How can a small helical protein grip a surface that mixes greasy patches with charged side chains? Nonpolar groups gain from being covered, while polar groups need partners to replace the water they lose. Our target, a DNA-binding MarR family transcriptional regulator from Actinomycetes, poses this problem across a site of helices, strands and loops.

Target sequence: MAEDEQDAPASPTWLLRRLQTAMSDAEAAMARRLQIGPTDLAAMTHLTFAPEPIGPRELSGRLGITPGATTELVDRLERAGHLERRRDTHDRRRVQLHPSEATLAEVAGELSPLLRALDAAATGLDAHDRAVVAGYLGDVLAAYEGFAAQ

Starting binder: MSPVEELIREAEEAEEGSFEGRAVAAVLLNVLRGRFGDRLSDEDREELERLIRDGNPMAVVDFLRSQ

Modelled complex:
């Protein structure tokens, strides 16, 4: 057993594994600060950044939980003032979920320092290095998406 | 300070085109949807989607202020 056999910190694959853990820890910390569960935070994140309003059925699918669990989650978030249900004016049986402005501001405020730090991390990369990183991350993304589609 | 005033301050601090800028712009779009819902025309919706893609949160703020 070699002690100092390889101080090889630059393995991109090893870093990706550690990144997954760090991202999970960051989400858990934010959930604690907002006083909601991790699945609740995941729901609010989907709702905050969705390009179009979504309803409970779509949310259930994105979260990978049952419709019943989604109903309980939405009820909890609505009672806490994080979102509200609104009926679609074109189909009154269709419900859309709208985050409250207070929660949107809280999420943005929690995320902005992290997002700024991520932007800053890229500042030192010239165009060539940015293309290399983007190419690698694109290949990683394709690998994960391909695995999930199986 | 109101939640929207906080978001506007965040928009003022975000660089155009940055990841932070895109995120704040998306959050502001949610504010617009919550306030105006179905009253937004298809043209307004398309413009807002473009502004988010461009990462220009202050343009979204300007749209919000214009009604």
């Amino acid at each position: 057993m070699a002690e100092d056999e390889q101080d090889a910190p630059a393995s991109p694959t090893w870093l990706l594994r550690r990144l997954q853990t760090a991202m999970s820890d960051a989400e858990a910390a934010m959930a604690r600060r907002l006083q909601i569960g991790p699945t609740d935070l995941a729901a609010m994140t989907h709702l905050t950044f969705a390009p179009e309003p979504i309803g409970p059925r779509e949310l259930s699918g994105r979260l990978g939980i049952t419709p019943g669990a989604t109903t309980e989650l939405v009820d909890r978030l609505e009672r806490a003032g994080h979102l509200e249900r609104r009926r679609d004016t074109h189909d009154r049986r269709r419900v859309q979920l709208h985050p409250s402005e207070a929660t949107l501001a809280e999420v943005a405020g929690e995320l902005s320092p992290l997002l700024r730090a991520l932007d800053a991390a890229a500042t030192g990369l010239d165009a060539h290095d940015r293309a290399v990183v983007a190419g690698y991350l694109g290949d990683v993304l394709a690998a994960y998406e391909g695995f999930a589609a199986q | 300070m109101s939640p929207v005033e906080e978001l506007i301050r965040e928009a003022e601090e975000a660089e155009e085109g940055s990841f932070e800028g895109r995120a704040v712009a998306a959050v502001l779009l949610n504010v617009l949807r919550g306030r105006f819902g179905d009253r937004l025309s298809d043209e307004d919706r398309e413009e807002l989607e473009r502004l988010i893609r461009d990462g220009n949160p202050m343009a979204v703020v300007d749209f919000l202020r214009s009604q």

Every structure and binding verdict here comes from computation, with nothing measured. Each variant carries swaps in the binder and is compared with the parent, the best design so far.

Problem: Would L7N+E20D be predicted to mature affinity?

Solution: No, predicted affinity erodes sharply. In the parent, binder L7 rests against target A105, while binder E20 lies along target S112 and L115 and forms a salt bridge with R116. The variant cannot be placed reliably, so lost nonpolar contact and shorter reach are both suspects.

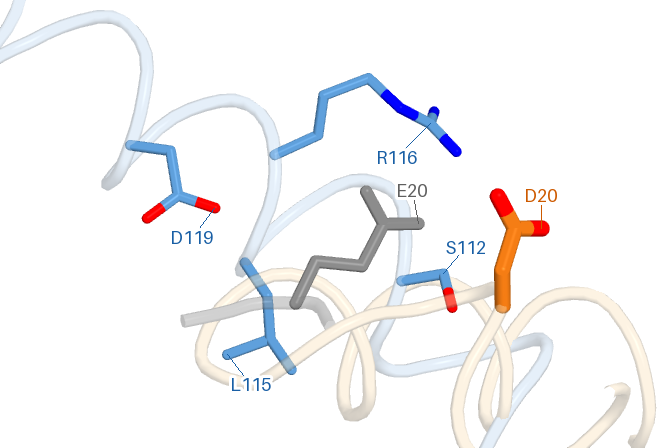
E20D near target S112, L115, R116 and D119, overlaid on the parent's pose, with the old side chain gray, the new one orange and target residues blue. Here and below, any dashes link polar atoms that lie close in one sampled model; some don't hold up in repeat predictions, and the text doesn't count them.

Problem: Does F19P+R33Y help or harm modelled binding?

Solution: It harms it greatly, leaving no trustworthy pose. The parent's F19 touches target L115 and L118, and its R33 hydrogen-bonds to the backbone of target A50 and P51. Proline lacks a backbone NH and may disturb the F19 backbone bond to target D119, though neither swap is tested alone.

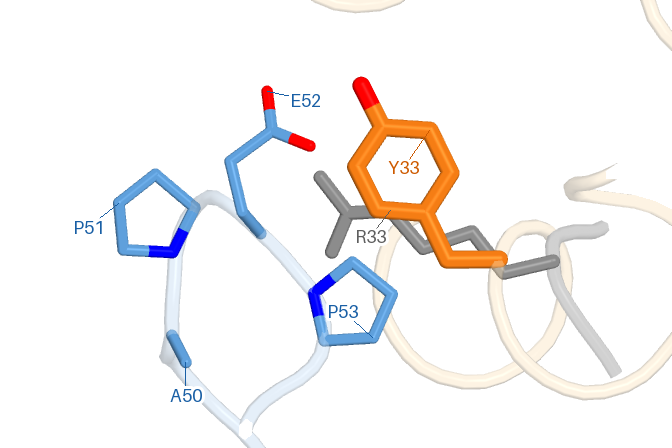
R33Y overlaid on the parent's pose, with target A50, P51, E52 and P53.

Problem: Does V27I+V31N improve predicted binding, or is it a liability?

Solution: It is a serious liability. Binder V27 nestles among target F49, L104 and A108, and binder V31 meets target E101. Extra bulk or new polarity could spoil this fit, but the variant's placement is too uncertain to tell.

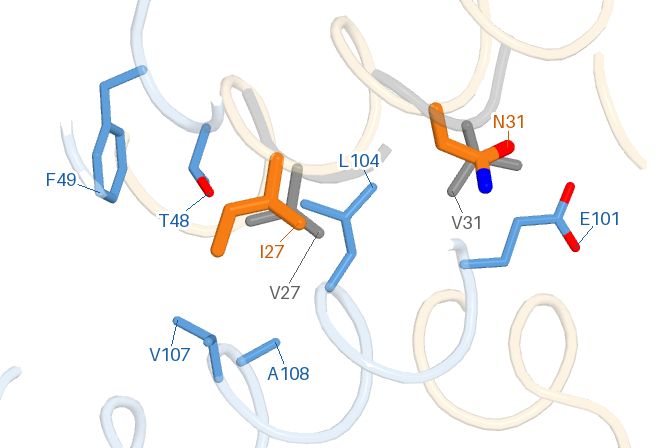
V27I+V31N with target T48, F49, E101, L104, V107 and A108.

Problem: What would you expect F19Y+R35Y to do to binding strength?

Solution: Probably weaken it a great deal. No dependable complex emerges. Tyrosine adds a hydroxyl at binder position 19, beside the target's leucines, and at 35 removes the charge that pairs with target E101. Either could be responsible.

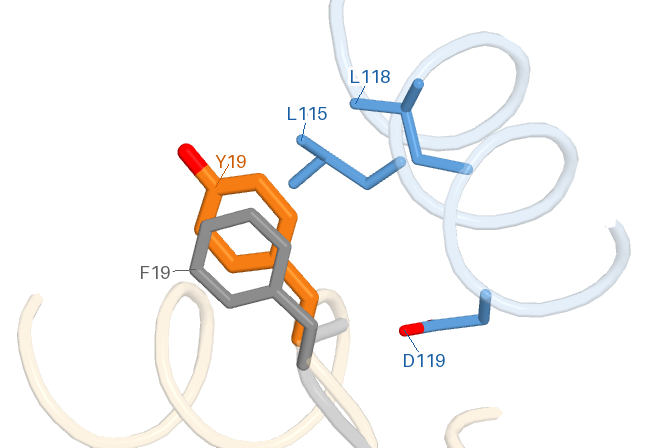
F19Y with target L115, L118 and D119.

Problem: True or false: with E10L+E20D, the binder is predicted to bind less well than the parent.

Solution: True. Binder L10 still touches target A108 but cannot keep glutamate's hydrogen bond to target S112. Binder D20, a carbon shorter than glutamate, loses the target R116 salt bridge and the packing along S112, L115 and R116, keeping only its backbone bond to D119. Binder F19 gains contact with R116 but loses its own bond to D119.

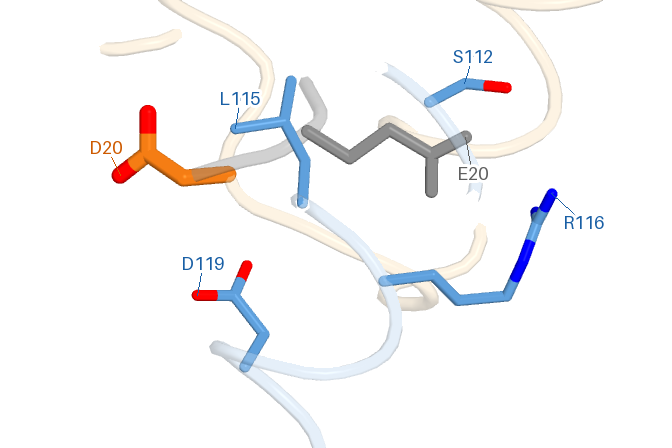
E20D with target S112, L115, R116 and D119.

Problem: Could D38L give the modelled binder a tighter hold?

Solution: No, a looser one. Binder D38, in a loop, hydrogen-bonds to target T89 despite sitting near the like-charged target D88. Leucine only grazes D88, T89 and H90, suggesting that the bond is worth more than relief from repulsion.

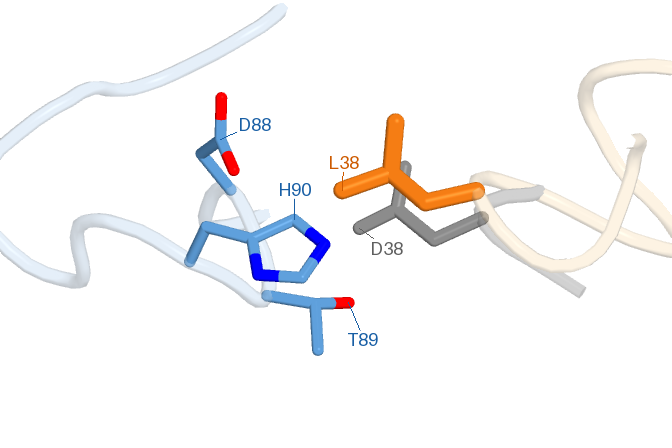
D38L with target D88, T89 and H90.

Problem: Would P3M+R33Q count as affinity-maturing in the prediction?

Solution: No, computed affinity falls steeply. The parent's P3 sits against target E101 and A102, and its R33 lies along the target's P51 to P53 loop. Methionine is floppier than proline and glutamine shorter than arginine, but without a credible pose the blame cannot be divided.

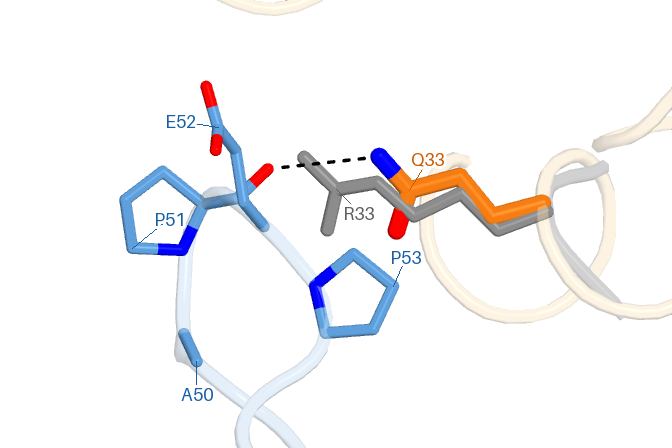
R33Q with target A50, P51, E52 and P53.

Problem: Is L7P+E20D expected to help or harm binding?

Solution: Harm it badly, with no convincing placement. Proline replaces the leucine touching target A105 and may kink the binder's first helix, while the shorter acid again puts the bridge to target R116 at risk.

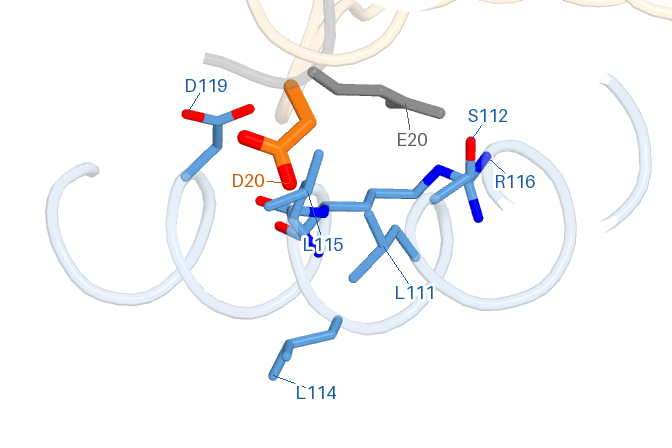
E20D overlaid on the parent's pose, with target L111, S112, L114, L115, R116 and D119.

Problem: Is P3R a gain or a liability for predicted binding?

Solution: A liability. Arginine might seem a natural partner for target E101, yet no reliable pose supports that pairing. Compact, rigid proline may better suit the start of the binder's first helix.

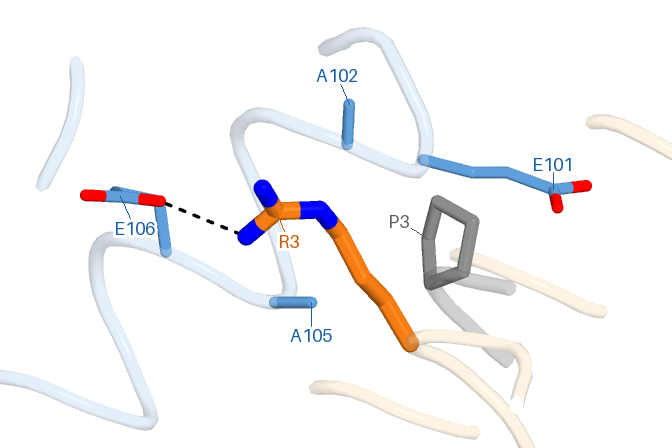
P3R with target E101, A102, A105 and E106.

Problem: What, if anything, would you expect V4A to do to binding?

Solution: Probably weaken it. Binder V4 only brushes target E101, yet trimming it leaves the pose uncertain. So faint a contact does not explain the result.

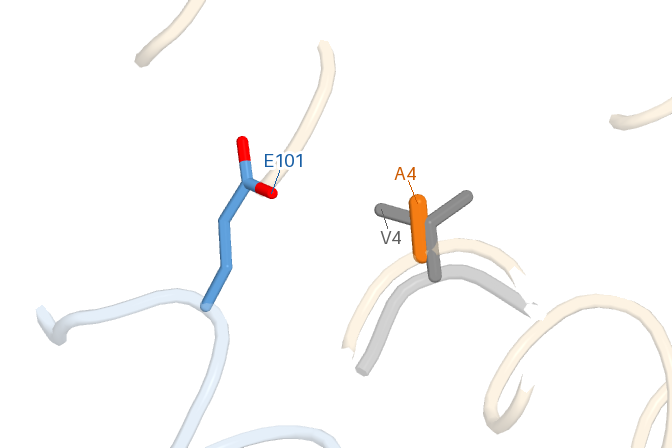
V4A with target E101.

Problem: True or false: P3N lowers predicted binding relative to the parent.

Solution: True. Asparagine keeps proline's contacts with target E101 and A102 and adds A105. More contact is not necessarily better, and proline's rigidity may again be what is missing.

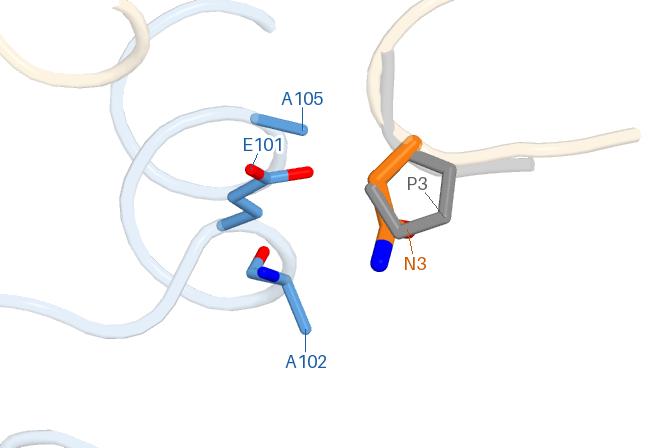
P3N with target E101, A102 and A105.

Problem: Could L7Y+V31N tighten the predicted hold?

Solution: No, it becomes far looser, and the pose is unresolved. A bulky ring replaces the leucine facing target A105, and a polar amide replaces the valine beside target E101. V31N now features in two large setbacks, though never alone.

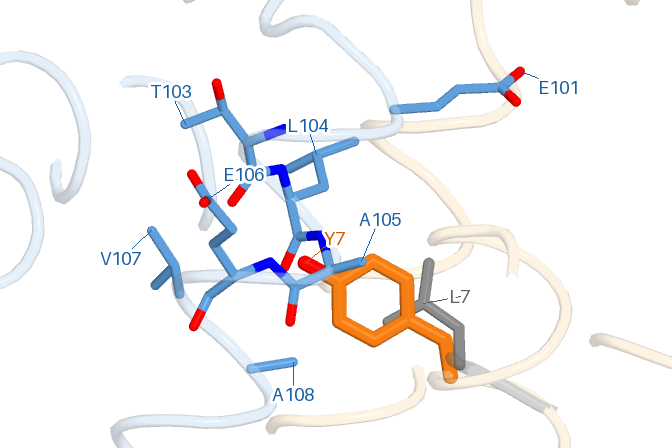
L7Y overlaid on the parent's pose, with target E101 and T103 through A108.

Problem: Would E10L alone be an affinity-maturing change in the model?

Solution: Yes, predicted affinity matures, and this variant becomes the parent. Leucine gives up the hydrogen bond to target S112 but stays against A108, where a nonpolar side chain is plausibly cheaper to bury than a charge. This also points to E20D as the costly half of E10L+E20D.

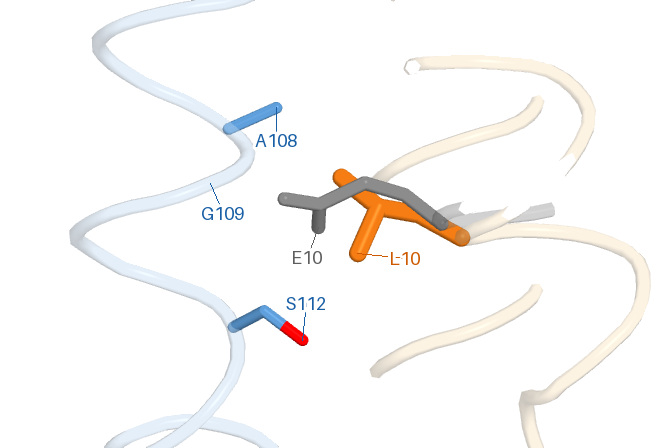
E10L with target A108, G109 and S112.

Problem: Does F19L+E49K help or harm computed binding?

Solution: It helps, and both swaps are carried forward. In this parent, binder F19 touches target L115; leucine reaches L118 too and keeps the backbone bond to D119. Binder E49 has no steady partner, whereas K49 forms a salt bridge with target E52. Binder E13, S18 and E20 also gain contacts with target R116, D119 and S112, respectively. Complementary charge is an appealing explanation, but neither swap earns sole credit.

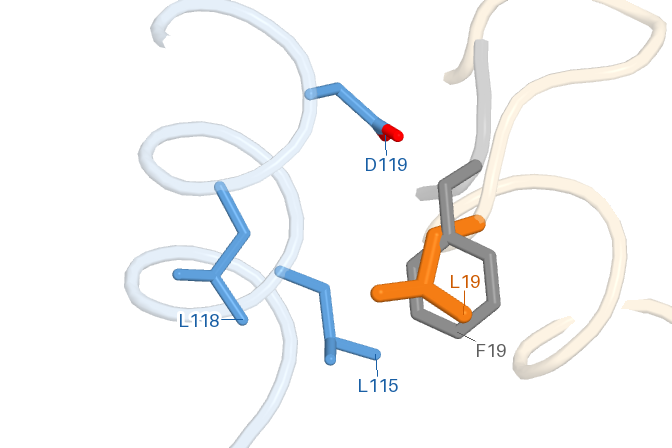
F19L with target L115, L118 and D119.

Problem: Does L29I improve modelled binding, or is it a liability?

Solution: Neither; it is about neutral, and the parent stays. Binder L29 skims target P51, and isoleucine makes no lasting contact. Binder V27 and R33 lose contact with target F49 and E52, respectively, at little apparent cost.

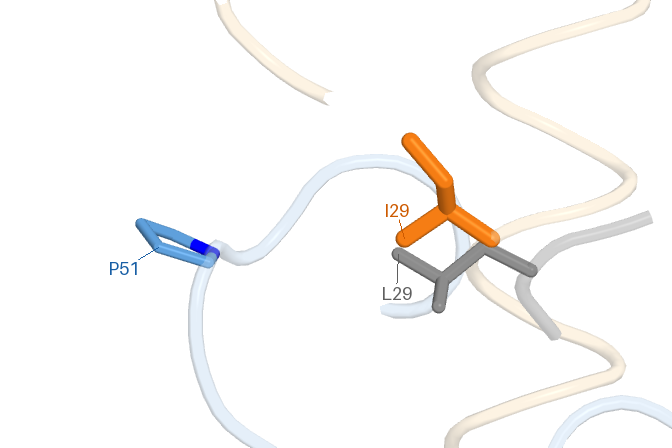
L29I with target P51.

Problem: What would you expect of L10I for binding strength?

Solution: Probably a weakening. Isoleucine still meets target A108, but binder S18 loses its bond to target D119, and binder E20 loses contact with target S112 and L115. Branching nearer the backbone may nudge the helices apart, so shape seems to matter as well as greasiness.

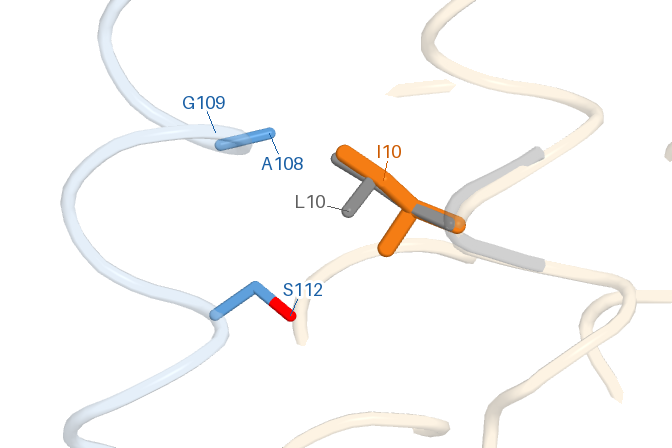
L10I with target A108, G109 and S112.

Problem: True or false: with L19D+R33Y, predicted binding falls below the parent's.

Solution: False; it is predicted to bind better, and both swaps are kept. Binder D19 abandons target L115 and L118 and brings a like charge near D119, yet retains the backbone bond there. Binder Y33 loses arginine's bond to target A50, keeps the one to the P51 backbone, and lies against P51, E52 and P53. Binder N30 switches a backbone partner from target L47 to A50. A ring against prolines could plausibly drive the gain, but the swaps are not separated. R33Y's earlier setback may reflect F19P or the different parent.

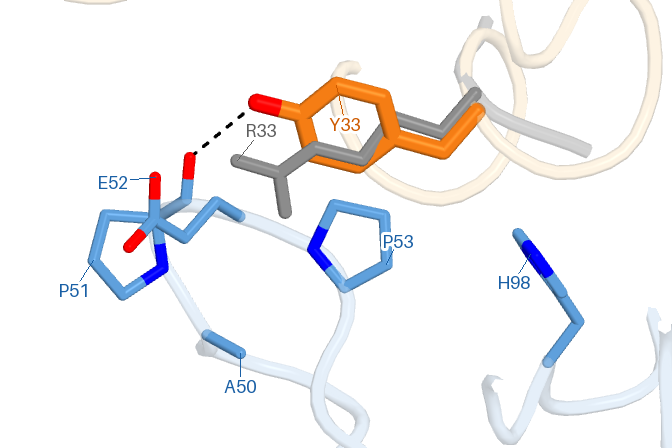
R33Y with target A50, P51, E52, P53 and H98.

This variant is the best overall. It differs from the start by E10L+F19D+R33Y+E49K, has a confidently modelled interface, and is predicted to bind far better.

Final binder: MSPVEELIRLAEEAEEGSDEGRAVAAVLLNVLYGRFGDRLSDEDREELKRLIRDGNPMAVVDFLRSQ

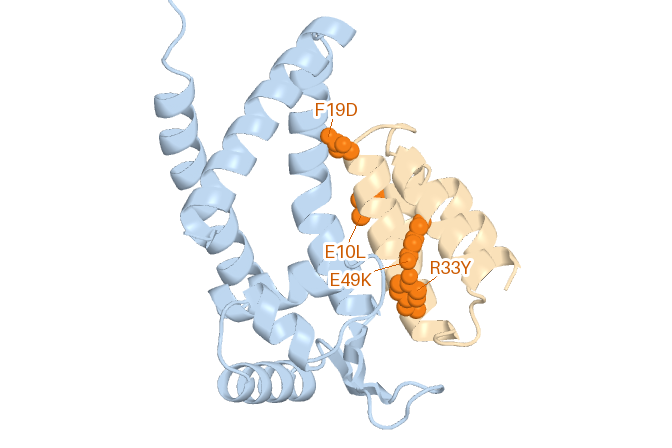
The final complex, with the target pale blue, the binder pale orange and side chains that differ from the start as orange spheres.

What does this target want? Along its helix from E101 to D119, the predictions favor binder proline at 3, valine at 4, leucine at 10 against target A108, and glutamate at 20, long enough to reach target R116. Binder L7, V27 and V31 supply nonpolar contact, and E13 and R35 supply salt bridges, though none is changed alone. Position 19 accepts quite different side chains, with its backbone bond to target D119 preserved in the favored designs.

At the target's loops, the predictions favor a hydrogen-bonding aspartate at binder position 38 and, on evidence from paired swaps, tyrosine at 33 against the prolines and lysine at 49 opposite target E52. Binder N30 anchors the target backbone nearby. They disfavor shortening E20, isoleucine at 10, leucine at 38 and, less certainly, asparagine at 31 or new prolines within the binder's helices.